Q: The target is a glycoside hydrolase family 3 C-terminal domain-containing protein from Mesangiospermae.

Target sequence: MLSRLLFQLHRDLGREAVRKSMVLLKNGNDPQKPFLPLNRNCQKILVAGSHADNLGYQCGGWTITWYGLSGRITVGTTILEAINKAVGDEVEVIYEENPSAEFLSGQNFSYAVVAIGEAPYAEFTGDNLELNIPFNGTNIACSIADKIPTLTIIISGRPLVIEPRLLEKTESLIAAWLPGSEGDGVADVLFGDYEFEGRLPVTWFKDVGQLPLNHGQEPYDPLFPFGFGLTCGK

Starting minibinder sequence: SSEDFLEYINRTMDEALRIFKIAIREMARENPNSGMDPDEVIRQGEELLERLKREVREAFEAGDNARAAQLALQFIDIMAAIIS

In silico complex, binder last:
């Protein structure tokens, strides 16, 4: 009974936190033709990537410990589930983690949402600074973006390498950090029910050789600077 | 606004602690031979909350809304785990 009240407090705060922390890094190539918010008035959309339907990947490894317990939650809504709820039953949502080129050519998708990112607990592996997107995520996103207007969502506790080809090919790019249990908060922003408010709390580097790269440093040549964040109106 | 979100985080943690205190007192009353000291458990919860509020403020001032919220979410999860 009382634990259910705590669960509801978690769900409510978690959903609001996603709305407040998602950062829009790119939204279309033409400022007068933004790609986001996504259109619900379509027949078929693709959801893809290793992080689209995996609640464990939405949650990081960072925890607080008290009385030998950790604060990690394991119940919630995936990004795929949230998108399904947001678009309703009249839109066909197809999930393929890594669709083949043949699959993509045989379908008529209005757009794709590709969720990729790093493994849980990756930020605790020490100073290994490769920081490439694992699970073939960049290749998956690029292959989809070559054929379908694509939103790419990066699920990570820190900036990862964004290859120039990915940035070029994807219509829109979002840093969603670690949405935890609250995939619904991601959908709230993707479909325009809530505006993007997030700004980068750290510098997004171009390559790992720049690290450490902090605001105020000389030279300062980031991919996206500290405080960067677009809105759908730009 | 940003300040509204910080206030929301703090109010949510306060509410979580309030619920936790009620549950701890009930658990102690229902199991008087457990050896649990509800006042001490509650005092330690209050200390944790005060430390987390400082960490939340620091994260918020650094512009890291996600980290600020994650501290509060983990506090709630710990409270829930103890009383479940």

Every structure and every statement about binding here comes from prediction, not measurement.

What happens when the binder's arginine 51 is changed to glutamate?

A: Predicted binding is stronger, and this variant becomes the reference, the design that further swaps build on and are compared with. Neither side chain at this helix 2 position keeps a contact with the target. Elsewhere, binder Phe20 and Gln44 leave target Trp66, and Gln44 loses its hydrogen bond to target Tyr67. These losses do not explain the gain.

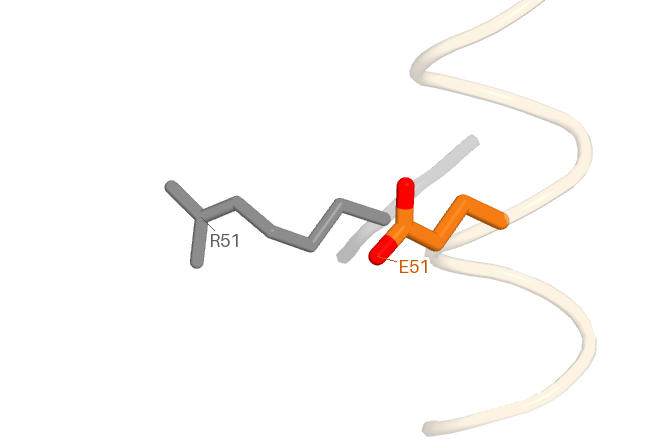
Arginine 51 to glutamate, with the old side chain gray and the new one orange; target residues, blue in close-ups, are too distant to appear here. Each close-up shows one of several predicted models, with close polar atoms joined by dashes; the description keeps to bonds found in a majority of the models.

Q: What about tyrosine 8 to lysine, in helix 1?

A: The swap is computed to be unfavorable. Tyr8 rests against target Leu13 and Glu16. Lysine forms a salt bridge with Glu16 but gives up Leu13, which suggests that the charge pair does not repay the loss of the ring's packing.

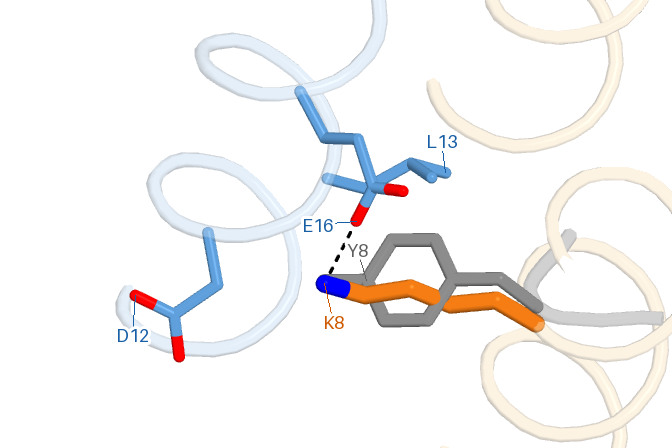
Tyrosine 8 to lysine, beside target Asp12, Leu13 and Glu16.

Q: How does isoleucine 22 to methionine fare?

A: Predicted binding is about the same, so Ile22 stays. In the reference this helix 1 residue only grazes target Leu2. The longer methionine settles against that leucine more fully, with no evident benefit.

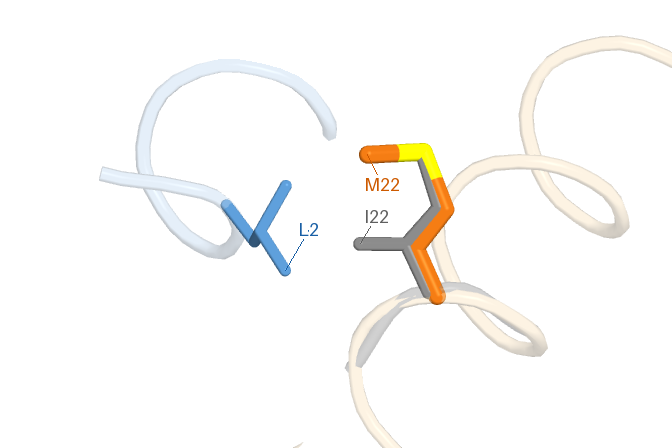
Isoleucine 22 to methionine, next to target Leu2.

Q: And asparagine 65 to valine, at the start of helix 3?

A: This is computed to be favorable, and Val65 joins the reference. Asparagine hydrogen-bonds to the backbone of target Lys20 and lies against Ser21, whereas valine just brushes Lys20. The binder shifts its pose, however: its Phe5 reaches target Leu13, its Gln74 hydrogen-bonds to target Thr63, and its Ile83 meets target Ser3. The gain may come from this reseating more than from valine's own contact.

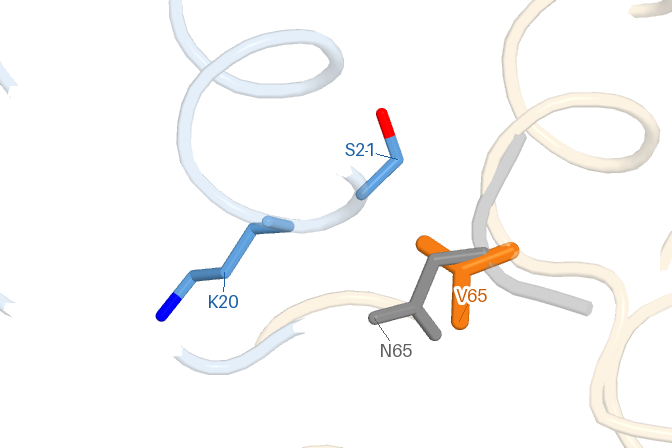
Asparagine 65 to valine, with target Lys20 and Ser21.

Q: What does phenylalanine 5 to asparagine do?

A: It makes predicted binding far weaker. From helix 1, the Phe5 ring lies across target Leu13, Glu16, Ala17 and Lys20. With asparagine, the binder cannot be placed reliably, so there are no new contacts to describe. A small polar amide is probably a poor substitute for a broad nonpolar surface here.

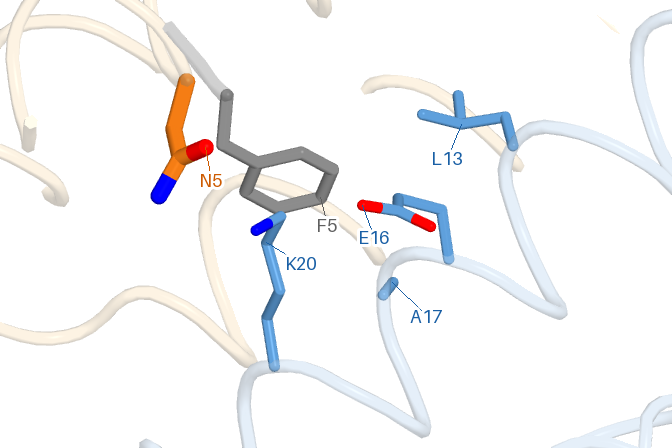
Phenylalanine 5 to asparagine, with target Leu13, Glu16, Ala17 and Lys20.

Q: Suppose a variant combines threonine 12 to serine, glutamine 70 to phenylalanine and alanine 80 to valine?

A: Its predicted binding is weaker. Thr12 in helix 1 sits against target Leu9 and Leu13, which serine, a methyl group smaller, hardly reaches. In helix 3, position 70 has no lasting contact either way, while Val80 keeps target Leu6 and adds Phe7. Thinner packing at position 12 is a plausible cause, but no swap is isolated.

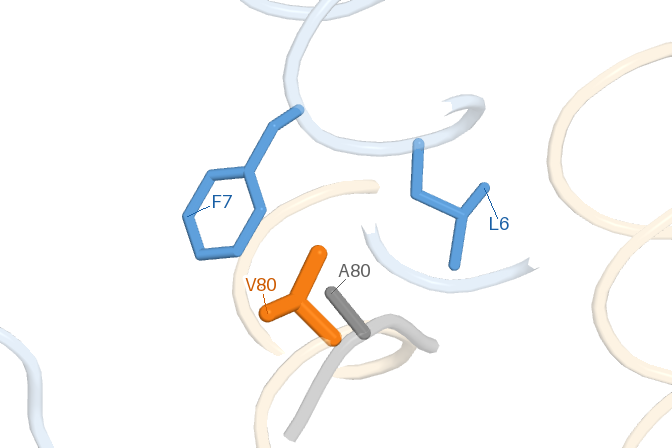
Alanine 80 to valine, near target Leu6 and Phe7.

Q: How about isoleucine 22 to threonine with aspartate 64 to alanine?

A: The pair is computed to be unfavorable. Thr22 still meets target Leu2, but in the loop before helix 3, alanine loses most of aspartate's contact with target Pro201. Binder Gln74 also loses its hydrogen bond to target Thr63, and binder Ile83 leaves target Ser3. Either swap could be responsible.

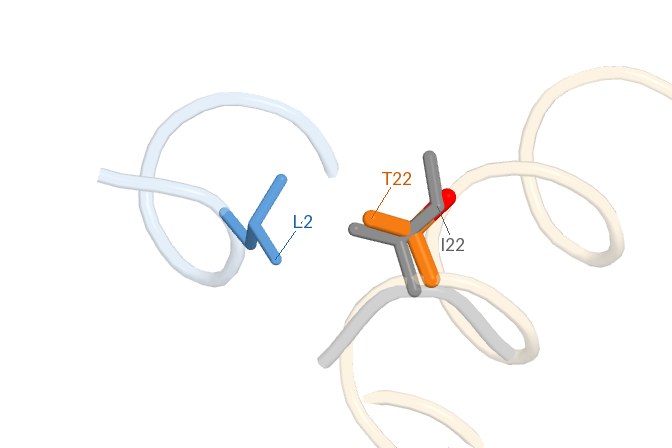
Isoleucine 22 to threonine, beside target Leu2.

Q: What follows from isoleucine 76 to serine?

A: Predicted binding is much weaker. Ile76, in helix 3, nestles among target Leu6, Leu9 and His10, and the serine variant yields no trustworthy pose. The likely reason is that a short hydroxyl side chain leaves this largely hydrophobic patch unfilled.

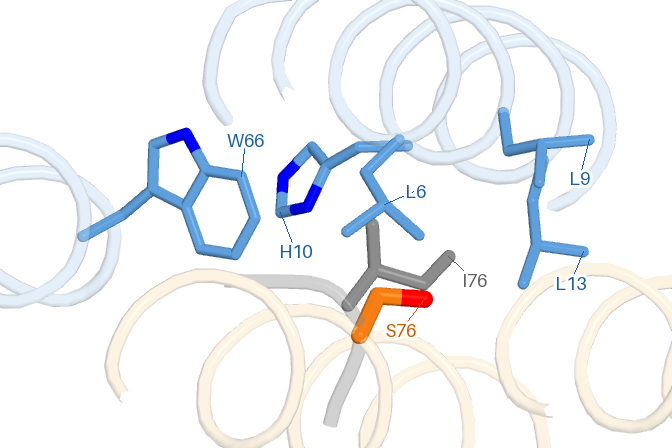
Isoleucine 76 to serine, with target Leu6, Leu9, His10 and Leu13.

Q: And tyrosine 8 to tryptophan?

A: That swap is computed to be unfavorable, so Tyr8 remains. Tryptophan keeps target Leu13 and Glu16 and extends to Asp12, so the contacts do not account for the decline. Together with the lysine result, it suggests that tyrosine's particular size and shape suit this spot.

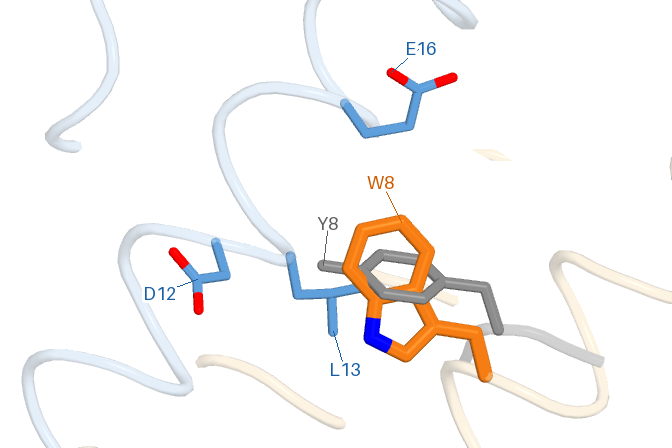
Tyrosine 8 to tryptophan, alongside target Asp12, Leu13 and Glu16.

Q: What comes of alanine 62 to tyrosine, aspartate 64 to threonine and glutamine 74 to glutamate together?

A: Predicted binding is far weaker than for the reference. In the loop, Tyr62 loses alanine's faint contact with target Pro201 and Phe226, and Thr64 only skims Pro201. In helix 3, Glu74 keeps the hydrogen bond to target Thr63, and adds packing and backbone hydrogen bonds with target Thr63 and Ile64. A disturbed loop or the cost of partly burying a charge might outweigh those additions, but the effects cannot be separated.

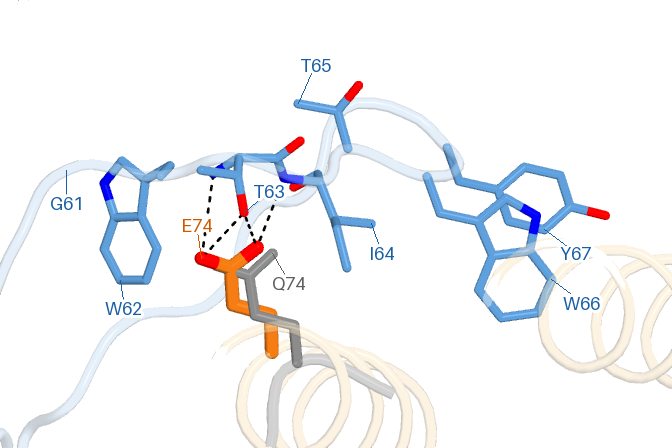
Glutamine 74 to glutamate, with target residues including Trp62, Thr63 and Ile64.

Q: What about leucine 52 to phenylalanine plus alanine 62 to proline?

A: Predicted binding is stronger, and both swaps enter the reference. Position 52 in helix 2 has no stable target contact before or after, and Pro62, like alanine, lightly touches target Pro201 and Phe226. Elsewhere, binder Val65 settles on target Lys20 and Ser21, and binder Gln70 on target Trp62, while the Gln74 bond to target Thr63 and the Ile83 contact with target Ser3 disappear. Proline may stiffen the loop, or phenylalanine may adjust the binder's own packing; neither can be credited alone.

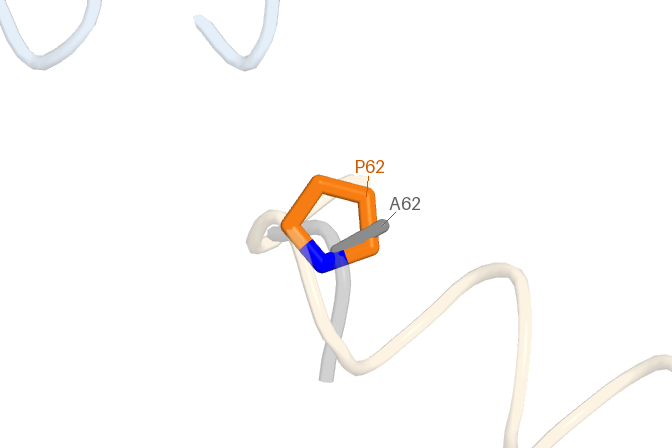
Alanine 62 to proline, with no target residue near enough to be drawn.

Q: How does a variant with glutamate 15 to glutamine, glutamate 50 to proline and isoleucine 78 to glutamine compare?

A: It is computed to be favorable and becomes the reference. Gln15 in helix 1 lies against target Leu9, as glutamate does. Positions 50 in helix 2 and 78 in helix 3 hold no persistent target contact in either design. The variant removes two negative charges, but the contacts leave the improvement unexplained.

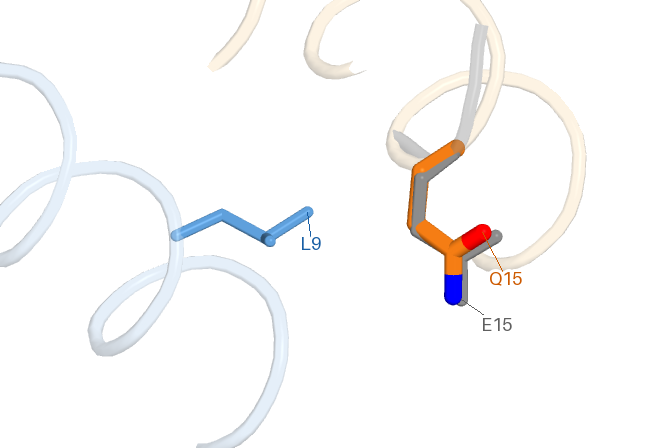
Glutamate 15 to glutamine, next to target Leu9.

Q: What is the effect of isoleucine 22 to valine?

A: Predicted binding is essentially unchanged, and the reference keeps isoleucine. Both side chains reach target Leu2. Since methionine is also tolerated, this position seems to accept hydrophobic residues of differing size.

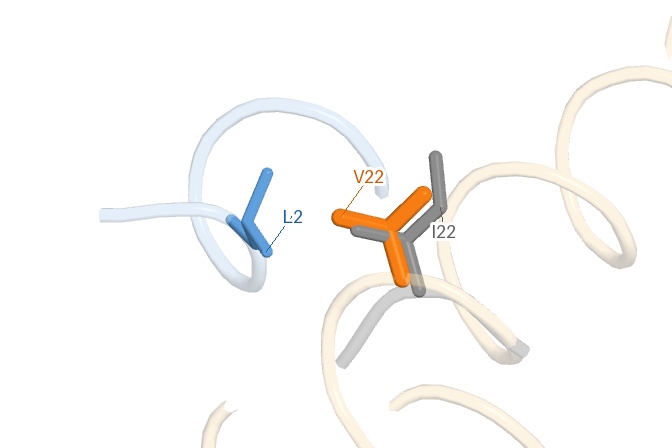
Isoleucine 22 to valine, with target Leu2.

Q: And aspartate 64 to valine combined with isoleucine 76 to valine?

A: Together they give weaker predicted binding. Val64 scarcely reaches target Pro201, and Val76 retains target Leu6 but loses Leu9 and His10. Binder Val65 also leaves target Lys20 and Ser21, and binder Ala66 leaves target Trp177. Both regions lose packing, so either swap may contribute.

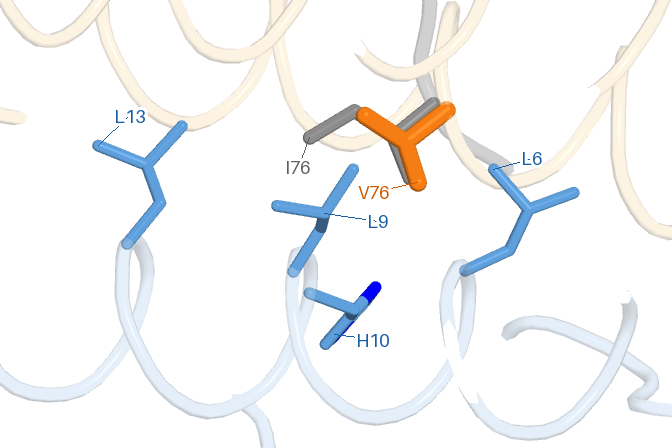
Isoleucine 76 to valine, among target Leu6, Leu9, His10 and Leu13.

Q: What about leucine 73 to methionine, in helix 3?

A: The swap is computed to be roughly neutral, so Leu73 stays. Methionine covers the same target residues, His10, Leu13 and Gly14, and binder Ala69 picks up target Leu13. A nonpolar side chain of similar bulk apparently does the same job.

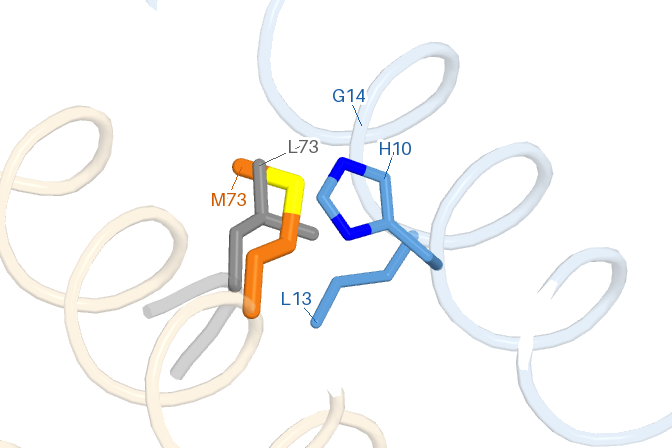
Leucine 73 to methionine, with target His10, Leu13 and Gly14.

Q: How do glutamine 15 to glutamate and leucine 73 to serine fare as a pair?

A: Predicted binding is weaker. The restored Glu15 still lies on target Leu9, but Ser73 holds only target His10, losing Leu13 and Gly14. Binder Phe5 also loses target Leu13, while binder Ala80 gains target Trp66. Reduced hydrophobic cover is a reasonable explanation, though the returning charge at position 15 may matter too.

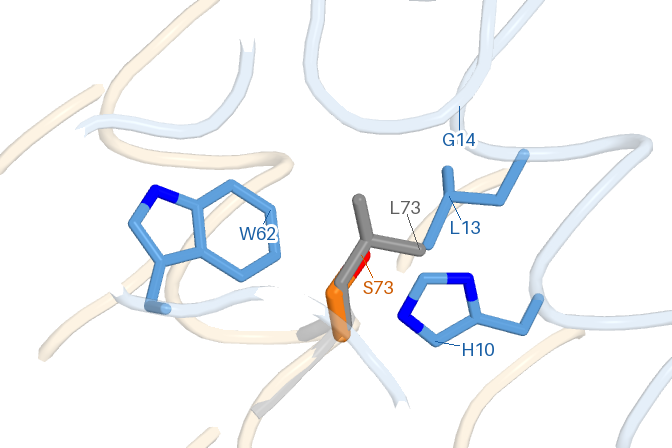
Leucine 73 to serine, near target His10, Leu13, Gly14 and Trp62.

Q: What happens with phenylalanine 5 to tyrosine?

A: The change is computed to be unfavorable. Tyrosine keeps target Glu16 and Lys20 and hydrogen-bonds to the backbone of Ala17, but no longer packs against Leu13 or Ala17. Binder Ser84 gains a contact with target Tyr67. As with asparagine, added polarity seems ill suited to the nonpolar part of this site.

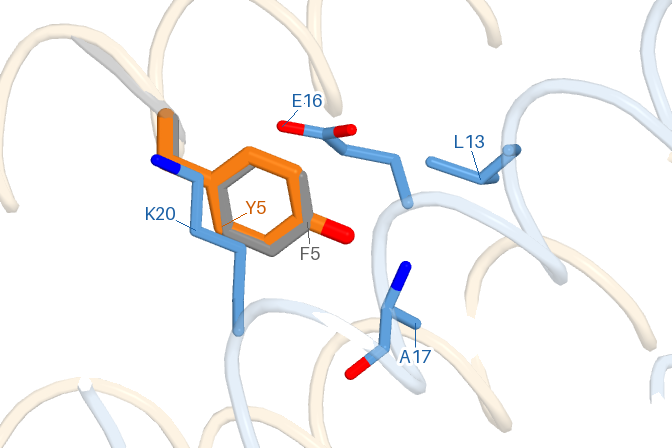
Phenylalanine 5 to tyrosine, beside target Leu13, Glu16, Ala17 and Lys20.

Q: And isoleucine 76 to tyrosine?

A: Predicted binding becomes far weaker. Tyrosine keeps target Leu9 and His10 but trades Leu6 for Leu13. Binder Thr12 loses target Leu9 and Leu13, although binder Ala80 gains target Trp66. The bulky ring may crowd helix 1 away from the target. With the serine and valine variants also faring worse, the site appears to need a close fit.

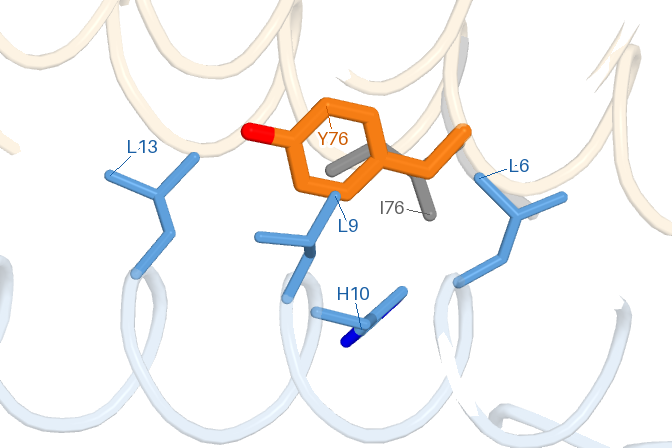
Isoleucine 76 to tyrosine, with target Leu6, Leu9, His10 and Leu13.

Q: Which design is best overall?

A: It is the reference carrying glutamate 15 to glutamine, glutamate 50 to proline, arginine 51 to glutamate, leucine 52 to phenylalanine, alanine 62 to proline, asparagine 65 to valine and isoleucine 78 to glutamine. Its predicted binding is far stronger than that of the starting design, and its interface is modelled with confidence.

Final sequence: SSEDFLEYINRTMDQALRIFKIAIREMARENPNSGMDPDEVIRQGEELLPEFKREVREAFEPGDVARAAQLALQFIDQMAAIIS

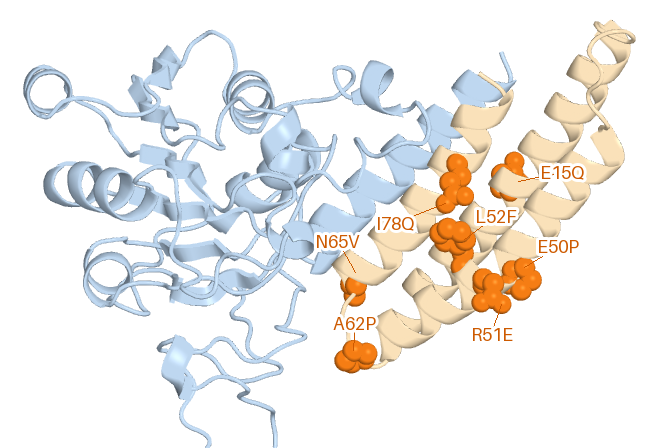
The whole final complex, with the target pale blue, the binder pale orange and side chains that differ from the start as orange spheres.

Q: What does this target want from a binder?

A: The predictions favor well-fitted, mostly nonpolar packing by binder helices 1 and 3 along the target's helical stretch from Leu2 to Ser21. The clearest needs are phenylalanine at binder position 5 and isoleucine at 76. Position 8 does better with tyrosine than with lysine or tryptophan. Position 73 accepts leucine or methionine, and 22 accepts isoleucine, valine or methionine.

Binder Thr12, against target Leu9 and Leu13, and binder Asp64, against target Pro201, look worth keeping, though they are only changed alongside other residues. Binder Asp77 hydrogen-bonds to target His10, but no swap tests its importance. The predictions also favor Glu51, Val65, Phe52 with Pro62, and Gln15 with Pro50 and Gln78, whose benefits may be largely indirect.

They disfavor polar replacements at position 5, and shrinking or enlarging the side chain at 76. Above all, avoid trading snug hydrophobic packing for a salt bridge or hydrogen bond, an exchange that weakens predicted binding at both positions 5 and 8.